# Editing a minibinder against a DUF371 domain-containing protein

A tyrosine on a loop, with serines and arginines nearby, marked this site on a DUF371 domain-containing protein from Methanomicrobiales. The starting binder was a helical protein of 93 residues. All structures and binding effects described here were computed, and none was measured.

Target sequence: MKNLPCERLICYGHSNVRALHRSTFEITKEESLTSSGTCIIAIQADKGICELDSKFRTALASDSALLVTTLTAGTESCTIKARGSSRLILNHPTDLVWRRSSYIDSRTIAIHADNTAETLPRNLVAALVKEEKMTVDMKIFTIPEEERSSVPQIQAFFHNFV

Starting binder: NRKEAFIELLQKIASEGKFDKYSQEFFKLGEEAKDKSREFSDLIEELVLLSEQGEKEKIEKQAEKIYDFLFEKMGSEKLQKELEKLMKKVLEQ

Predicted starting complex, target first:
Amino acid sequence: MKNLPCERLICYGHSNVRALHRSTFEITKEESLTSSGTCIIAIQADKGICELDSKFRTALASDSALLVTTLTAGTESCTIKARGSSRLILNHPTDLVWRRSSYIDSRTIAIHADNTAETLPRNLVAALVKEEKMTVDMKIFTIPEEERSSVPQIQAFFHNFV
Amino acid sequence: NRKEAFIELLQKIASEGKFDKYSQEFFKLGEEAKDKSREFSDLIEELVLLSEQGEKEKIEKQAEKIYDFLFEKMGSEKLQKELEKLMKKVLEQ
């Protein structure tokens, strides 16, 4: 059995959650949300990126990191797969952003995410619009070095276009 | 003109694949534009995706949207000062 780095956040939905952004979703410690923030799916998070466990942040800041995030609100859940990166900054005090692209700024927790605000299950979004409590469970898996080096050109190509 | 210069600057950054190198400058632009709703960051994210997908024709239009957003939020004088800082940073590389 491997000791996998993990983290948990608690946050809350909001009646202005729209979850329509095509390329990201965001969770924030901020206490309010207007309907213009189509990427924000939850507010009042109990941790920002800079408050995540230091071992978790170190593991996430690797090109071999796979981040698996499970969002749970009431009876609804969704699992998102994304990548870490050695270029992650991980110092933002309030915001956590999962990106479909490879773009990294201080708010970015993961890149090449397989879900965005608009692709999350609509039943989960409906629970968030009702202001339900959401748990965010995150686990990091590491691709073995042997597998990473076997097809480097193909892996780099898919990494840039996933 | 200033709009065209900005569009060309974003096209240069896109062609070199270096958006994350200038992420602090983009973050500061969003703060100067008072981007509480994440509208600016969403516009930048779409530009990055278009670049990664090789959609060169759409990059110009997206850069134009970004310029128009910044102009609306900052006005001419403040935007000129912020763009000069960005251009200096990018051209020094």

Each variant carried one edit to the binder and was compared with the baseline, the best design up to that point.

## 1. Serine 37 to methionine

Binder Ser37, in a loop, rested against target Ser36. Put simply, the methionine variant was predicted to stick about as tightly as before, and the baseline stood. Met37 only grazed target Arg107, and the binder shifted, trading some packing on target Tyr103 for contacts elsewhere. These changes may have cancelled out.

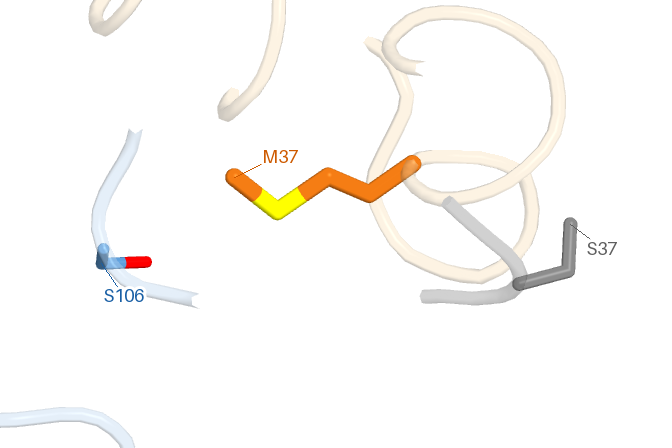
Serine 37 to methionine near target Ser106, with the old binder overlaid on the new pose (old side chain gray, new orange, target blue). Here and below, any dashes link polar atoms that lie close in one sampled model; the text counts only contacts that most of the models share.

## 2. Aspartate 42 to asparagine

Binder Asp42, in helix 3, packed against target His21 and hydrogen-bonded to it. The predicted binding call was a large improvement, and this variant became the baseline. Asn42 lay against target His21 and Cys39, while binder Glu46 took up a hydrogen bond to the histidine. A neutral amide may have suited this spot because it kept aspartate's shape without the cost of partly burying a charge.

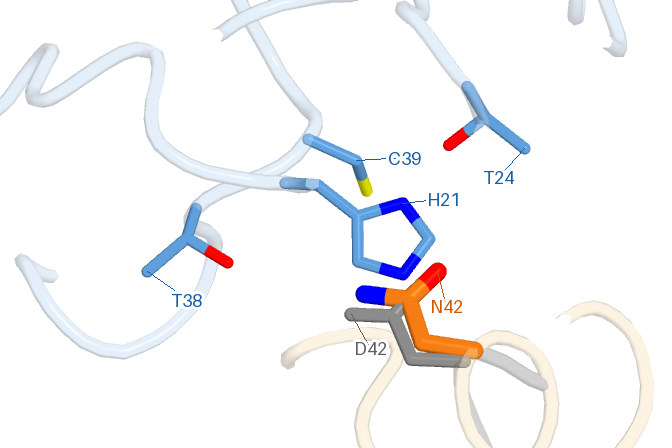
Aspartate 42 to asparagine, with target His21, Thr24, Thr38 and Cys39.

## 3. Asparagine 42 to tyrosine

Binder Asn42 touched target His21 and Cys39. The computed call for tyrosine was a large loss, so asparagine stayed. Tyr42 reached the same partners, but binder Ser37, Arg38 and Glu46 each lost a contact. The bulky ring probably disturbed its neighbours.

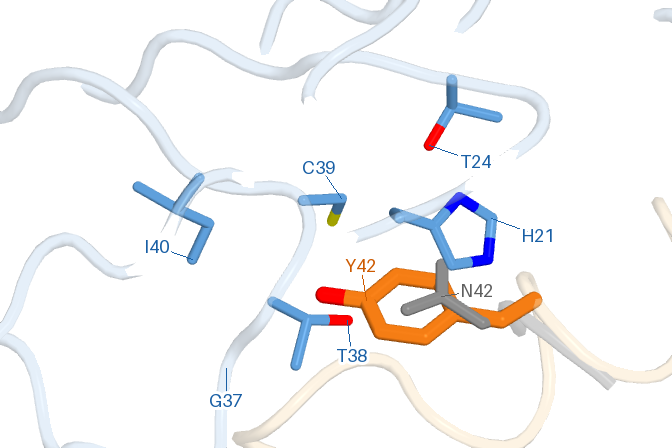
Asparagine 42 to tyrosine, with target His21, Thr24 and Gly37 through Ile40.

## 4. Arginine 38 to tryptophan

From its loop, binder Arg38 formed salt bridges with target Glu26, Glu30 and Asp95 and packed on Cys39 and Ile40, although it lay near the like-charged Arg107. Predicted affinity declined steeply with tryptophan, and the edit was dropped. Trp38 touched only target Arg107. A neutral ring presumably could not replace a positive charge among these carboxylates.

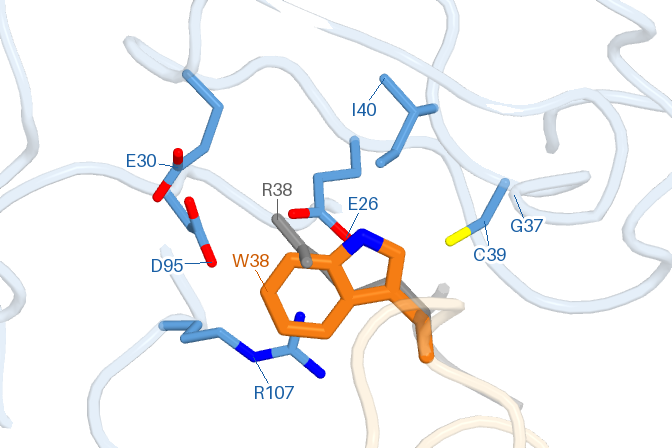
Arginine 38 to tryptophan, with target Glu26, Glu30, Cys39, Ile40, Asp95 and Arg107.

## 5. Asparagine 42 to glutamine

This edit lengthened the binder amide lying against target His21 and Cys39. In short, the variant was expected to hold on far less tightly, and it was discarded. Gln42 added hydrogen bonds to target Thr38 and Cys39, but binder Glu45 lost its bond to the backbone of target Ser101, and binder Leu49 left target Arg100. The extra length may have strained the fit along helix 3.

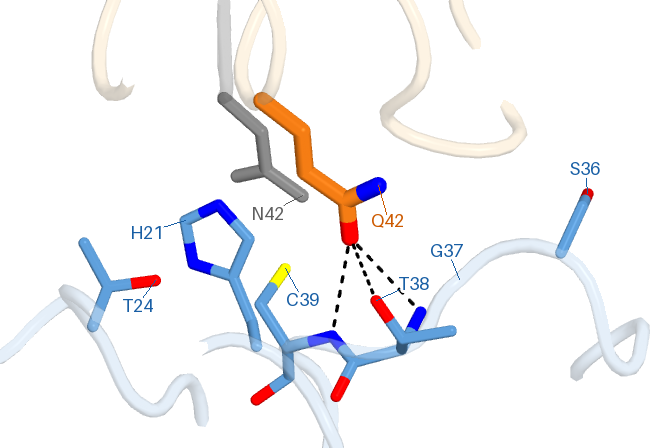
Asparagine 42 to glutamine, with target His21, Thr24 and Ser36 through Cys39.

## 6. Glutamate 45 to aspartate

Binder Glu45, in helix 3, packed on target Ser23, Thr24 and Arg99, with a salt bridge to that arginine and hydrogen bonds to Ser101. Modelled binding improved, making this the new baseline. Asp45 kept the salt bridge and hydrogen-bonded to target Ser23 and Ser101, though binder Ser41 lost its bond to target Arg107. The shorter side chain likely fitted this polar niche more comfortably.

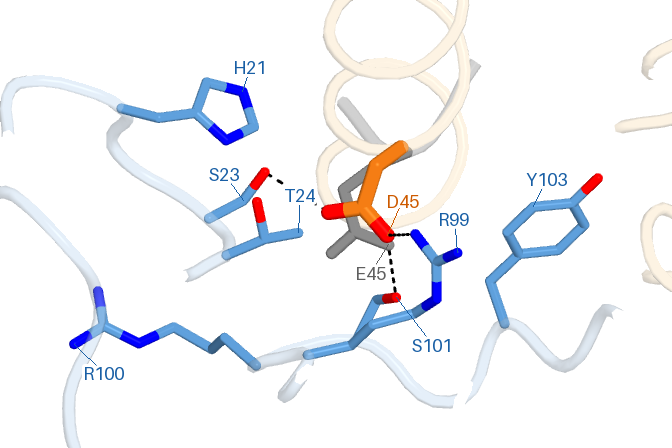
Glutamate 45 to aspartate, with target Ser23, Thr24, Arg99 and Ser101.

## 7. Serine 23 to tyrosine

Binder Ser23, in helix 2, sat against target Tyr103 and Asp105. The predicted call was no real change, so serine remained. Tyr23 kept those partners and also reached target Ile89. There seemed to be room for a ring here, but little reward for it.

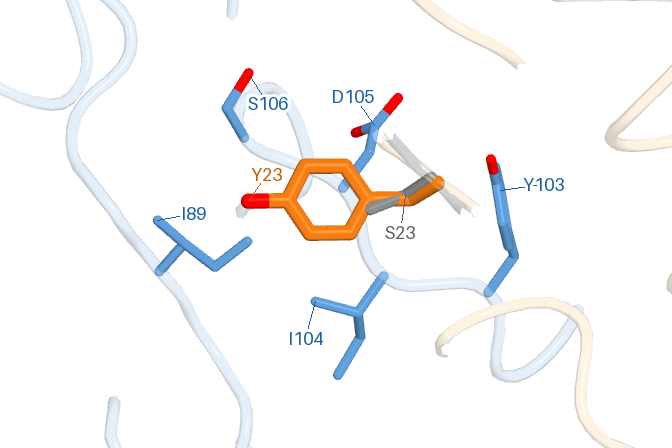
Serine 23 to tyrosine, with target Ile89 and Tyr103 through Ser106.

## 8. Asparagine 42 to serine

This edit shortened the binder side chain facing target His21 and Cys39. Computed affinity fell far below the baseline, which was retained. Ser42 packed on His21 and bonded to it through its own backbone, but no longer reached Cys39. Binder Asp45 also lost its bonds to target Ser23 and Ser101. With larger, smaller and charged residues all faring worse, the position appeared to need a neutral group of asparagine's size.

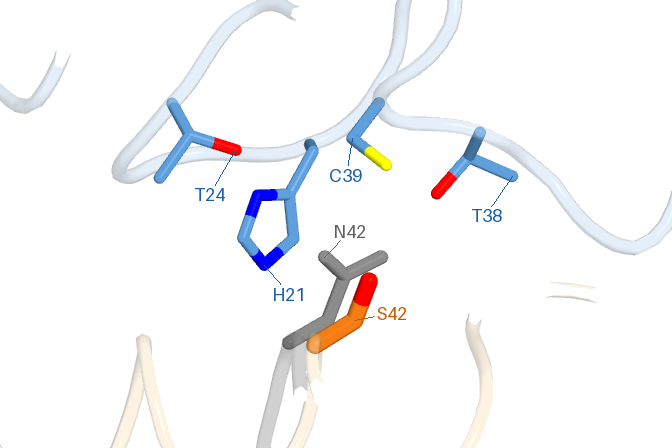
Asparagine 42 to serine, with target His21, Thr24, Thr38 and Cys39.

## 9. Phenylalanine 27 to glutamate

Binder Phe27, in helix 2, had no lasting contact with the target. Put simply, glutamate was predicted to make the binder stick more tightly, and it joined the baseline. Glu27 packed on target Asp105 and Ser106 and hydrogen-bonded to the serine's side chain and backbone. Binder Ser41 also regained its bond to target Arg107. These bonds apparently outweighed any repulsion from Asp105.

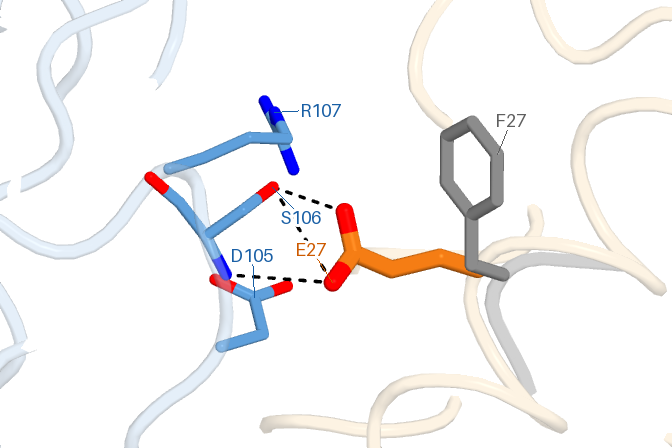
Phenylalanine 27 to glutamate, with target Asp105, Ser106 and Arg107.

## 10. Arginine 38 to tryptophan

In the updated baseline, binder Arg38 still bridged target Glu26, Glu30 and Asp95. The modelled call for tryptophan was weaker binding, and arginine was kept. Trp38 again touched only target Arg107. The loss was smaller than before, but the missing salt bridges remained its likeliest cause.

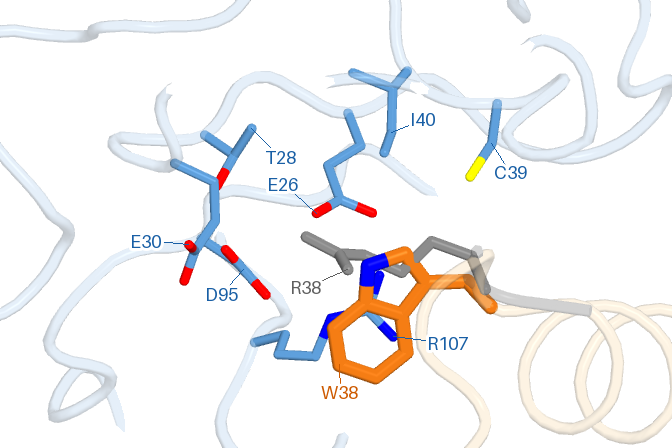
Arginine 38 to tryptophan, with target Glu26, Glu30, Asp95 and Arg107.

## 11. Glutamine 11 to leucine

Binder Gln11, in helix 1, made no steady contact with the target. The computed call was essentially no change, and the baseline held. Leu11 made no steady contact either, probably lying too far away to matter.

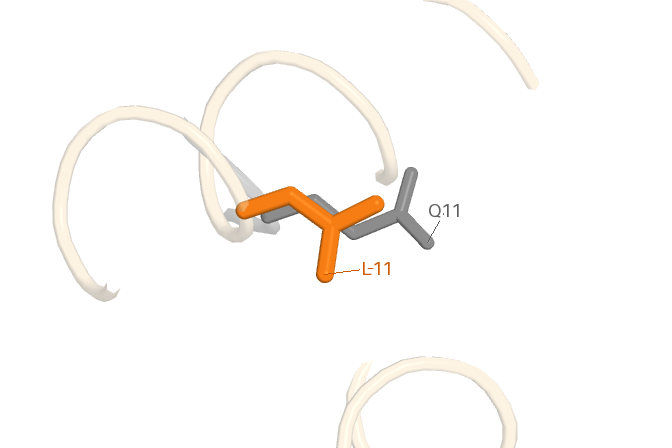
Glutamine 11 to leucine, with no target residue near enough to show.

## 12. Lysine 56 to glutamate

Binder Lys56, in helix 4, had no regular partner on the target. Predicted affinity scarcely departed from the baseline, so lysine stayed. Glu56 found no partner either, and binder Leu49 slipped off target Ser23 at no evident cost. The reversed charge was presumably too remote to be felt.

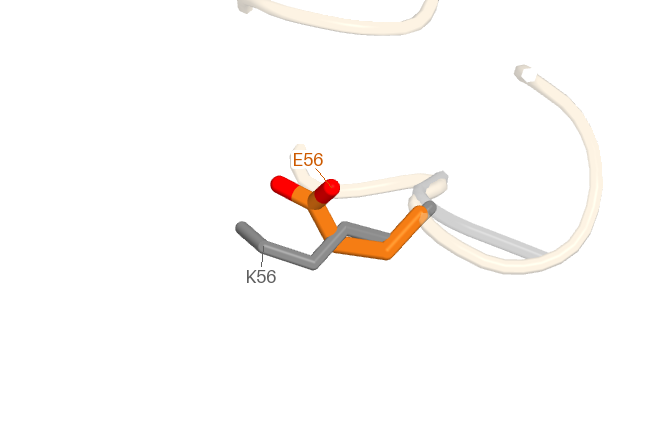
Lysine 56 to glutamate, with no target residue in range.

## 13. Lysine 21 to aspartate

Binder Lys21, in helix 2, did not consistently touch the target. With aspartate, the binder was expected to stick much as before, and the edit was not adopted. Asp21 formed a salt bridge with target Arg87, while binder Leu49 again left target Ser23. Binder Asp20 already paired with that arginine, so another acid may have added little.

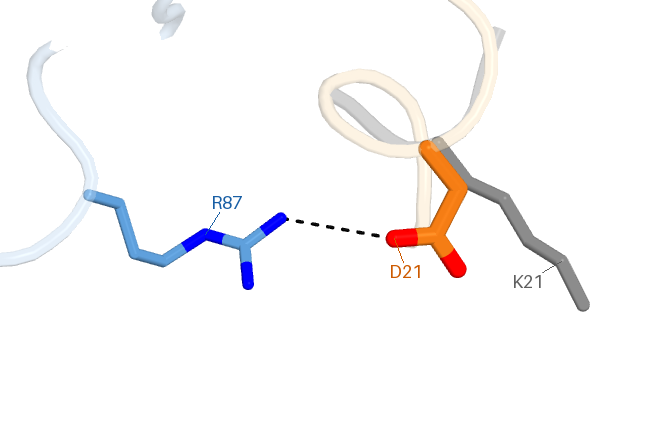
Lysine 21 to aspartate, with target Arg87.

## 14. Glutamate 52 to leucine

Binder Glu52, in helix 3, lay on target Ser101 and Ser102 and hydrogen-bonded to the latter's side chain and backbone. Modelled binding weakened, leaving the baseline unchanged. Leu52 held no steady contact, and binder Ser37 and Glu46 lost contacts too. Leucine's side chain cannot accept hydrogen bonds, which probably left it unsuited to this polar loop.

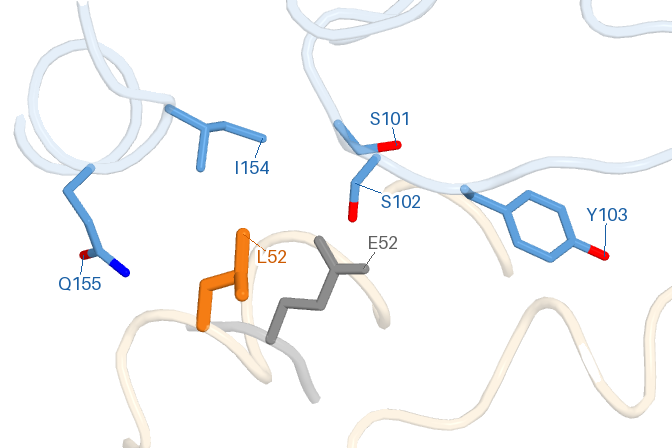
Glutamate 52 to leucine, with target Ser101, Ser102 and Tyr103.

## 15. Phenylalanine 26 to histidine

Binder Phe26, in helix 2, only brushed target Tyr103. The predicted call for histidine was a large loss, so phenylalanine remained. His26 had no lasting target contact, and binder Asp20 lost its hold on target Ile104. The old ring's faint contact hardly explained such a drop. It may instead have supported the binder's own helix packing.

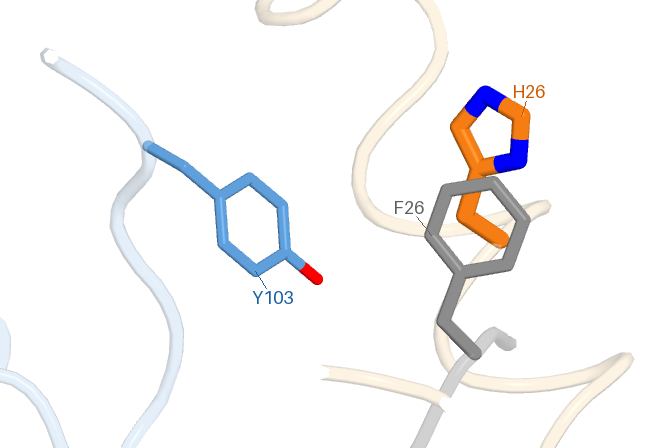
Phenylalanine 26 to histidine, with target Tyr103.

## 16. Aspartate 45 to serine

Binder Asp45 hydrogen-bonded to target Ser23 and Ser101, packed on Thr24 and formed a salt bridge with Arg99. Computed affinity stayed about level, and aspartate was retained. Ser45 hydrogen-bonded to target Arg99 and, through its backbone, to target Ser23. Since serine matched aspartate, which had beaten glutamate, a short polar side chain seemed more important than charge.

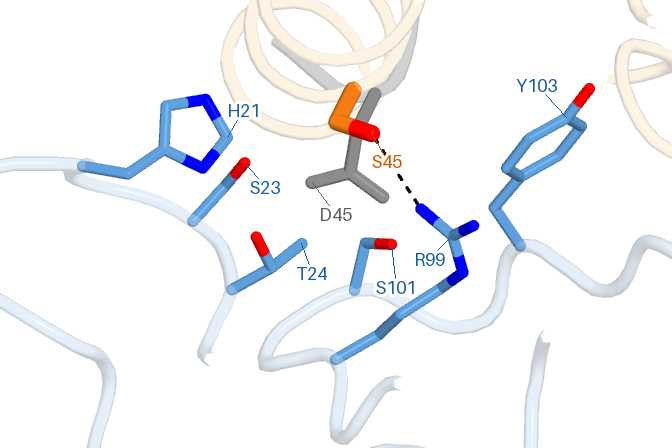
Aspartate 45 to serine, with target Ser23, Thr24, Arg99 and Ser101.

## The final design

The best design was variant 9, combining aspartate 42 to asparagine, glutamate 45 to aspartate and phenylalanine 27 to glutamate. It was predicted to bind far better than the start, with a confidently modelled interface.

Final binder: NRKEAFIELLQKIASEGKFDKYSQEFEKLGEEAKDKSREFSNLIDELVLLSEQGEKEKIEKQAEKIYDFLFEKMGSEKLQKELEKLMKKVLEQ

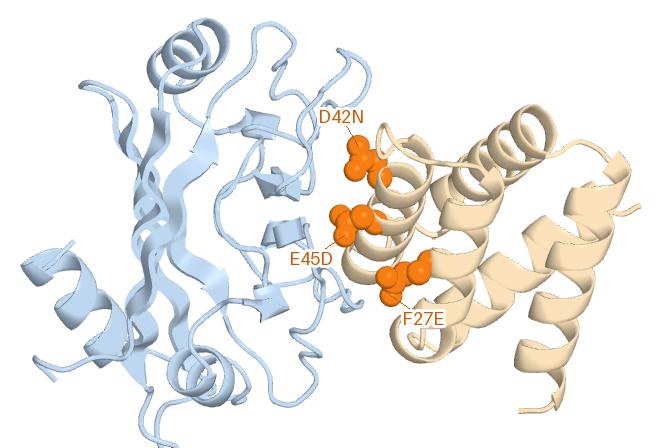
The final complex, with the target pale blue, the binder pale orange and the side chains changed from the start as orange spheres.

## What this target wants

The predictions favored closely sized polar side chains on the binder: Asn42 against target His21 and Cys39, and a short aspartate or serine at 45 near target Arg99. They also favored Arg38 among target Glu26, Glu30 and Asp95, with Glu27 and Glu52 hydrogen-bonding to target Ser106 and Ser102, respectively.

Binder Phe19, Ser23, Ile44 and Val48 packed around target Tyr103, and binder Asp20 paired with target Arg87, although of these only position 23 was varied. Binder Phe26 appeared worth keeping despite its slight contact.

The predictions argued against resizing binder position 42, making 26 polar, or putting hydrophobic residues in place of Arg38 or Glu52. An added contact alone did not guarantee a predicted gain, and neither edit away from the interface brought one.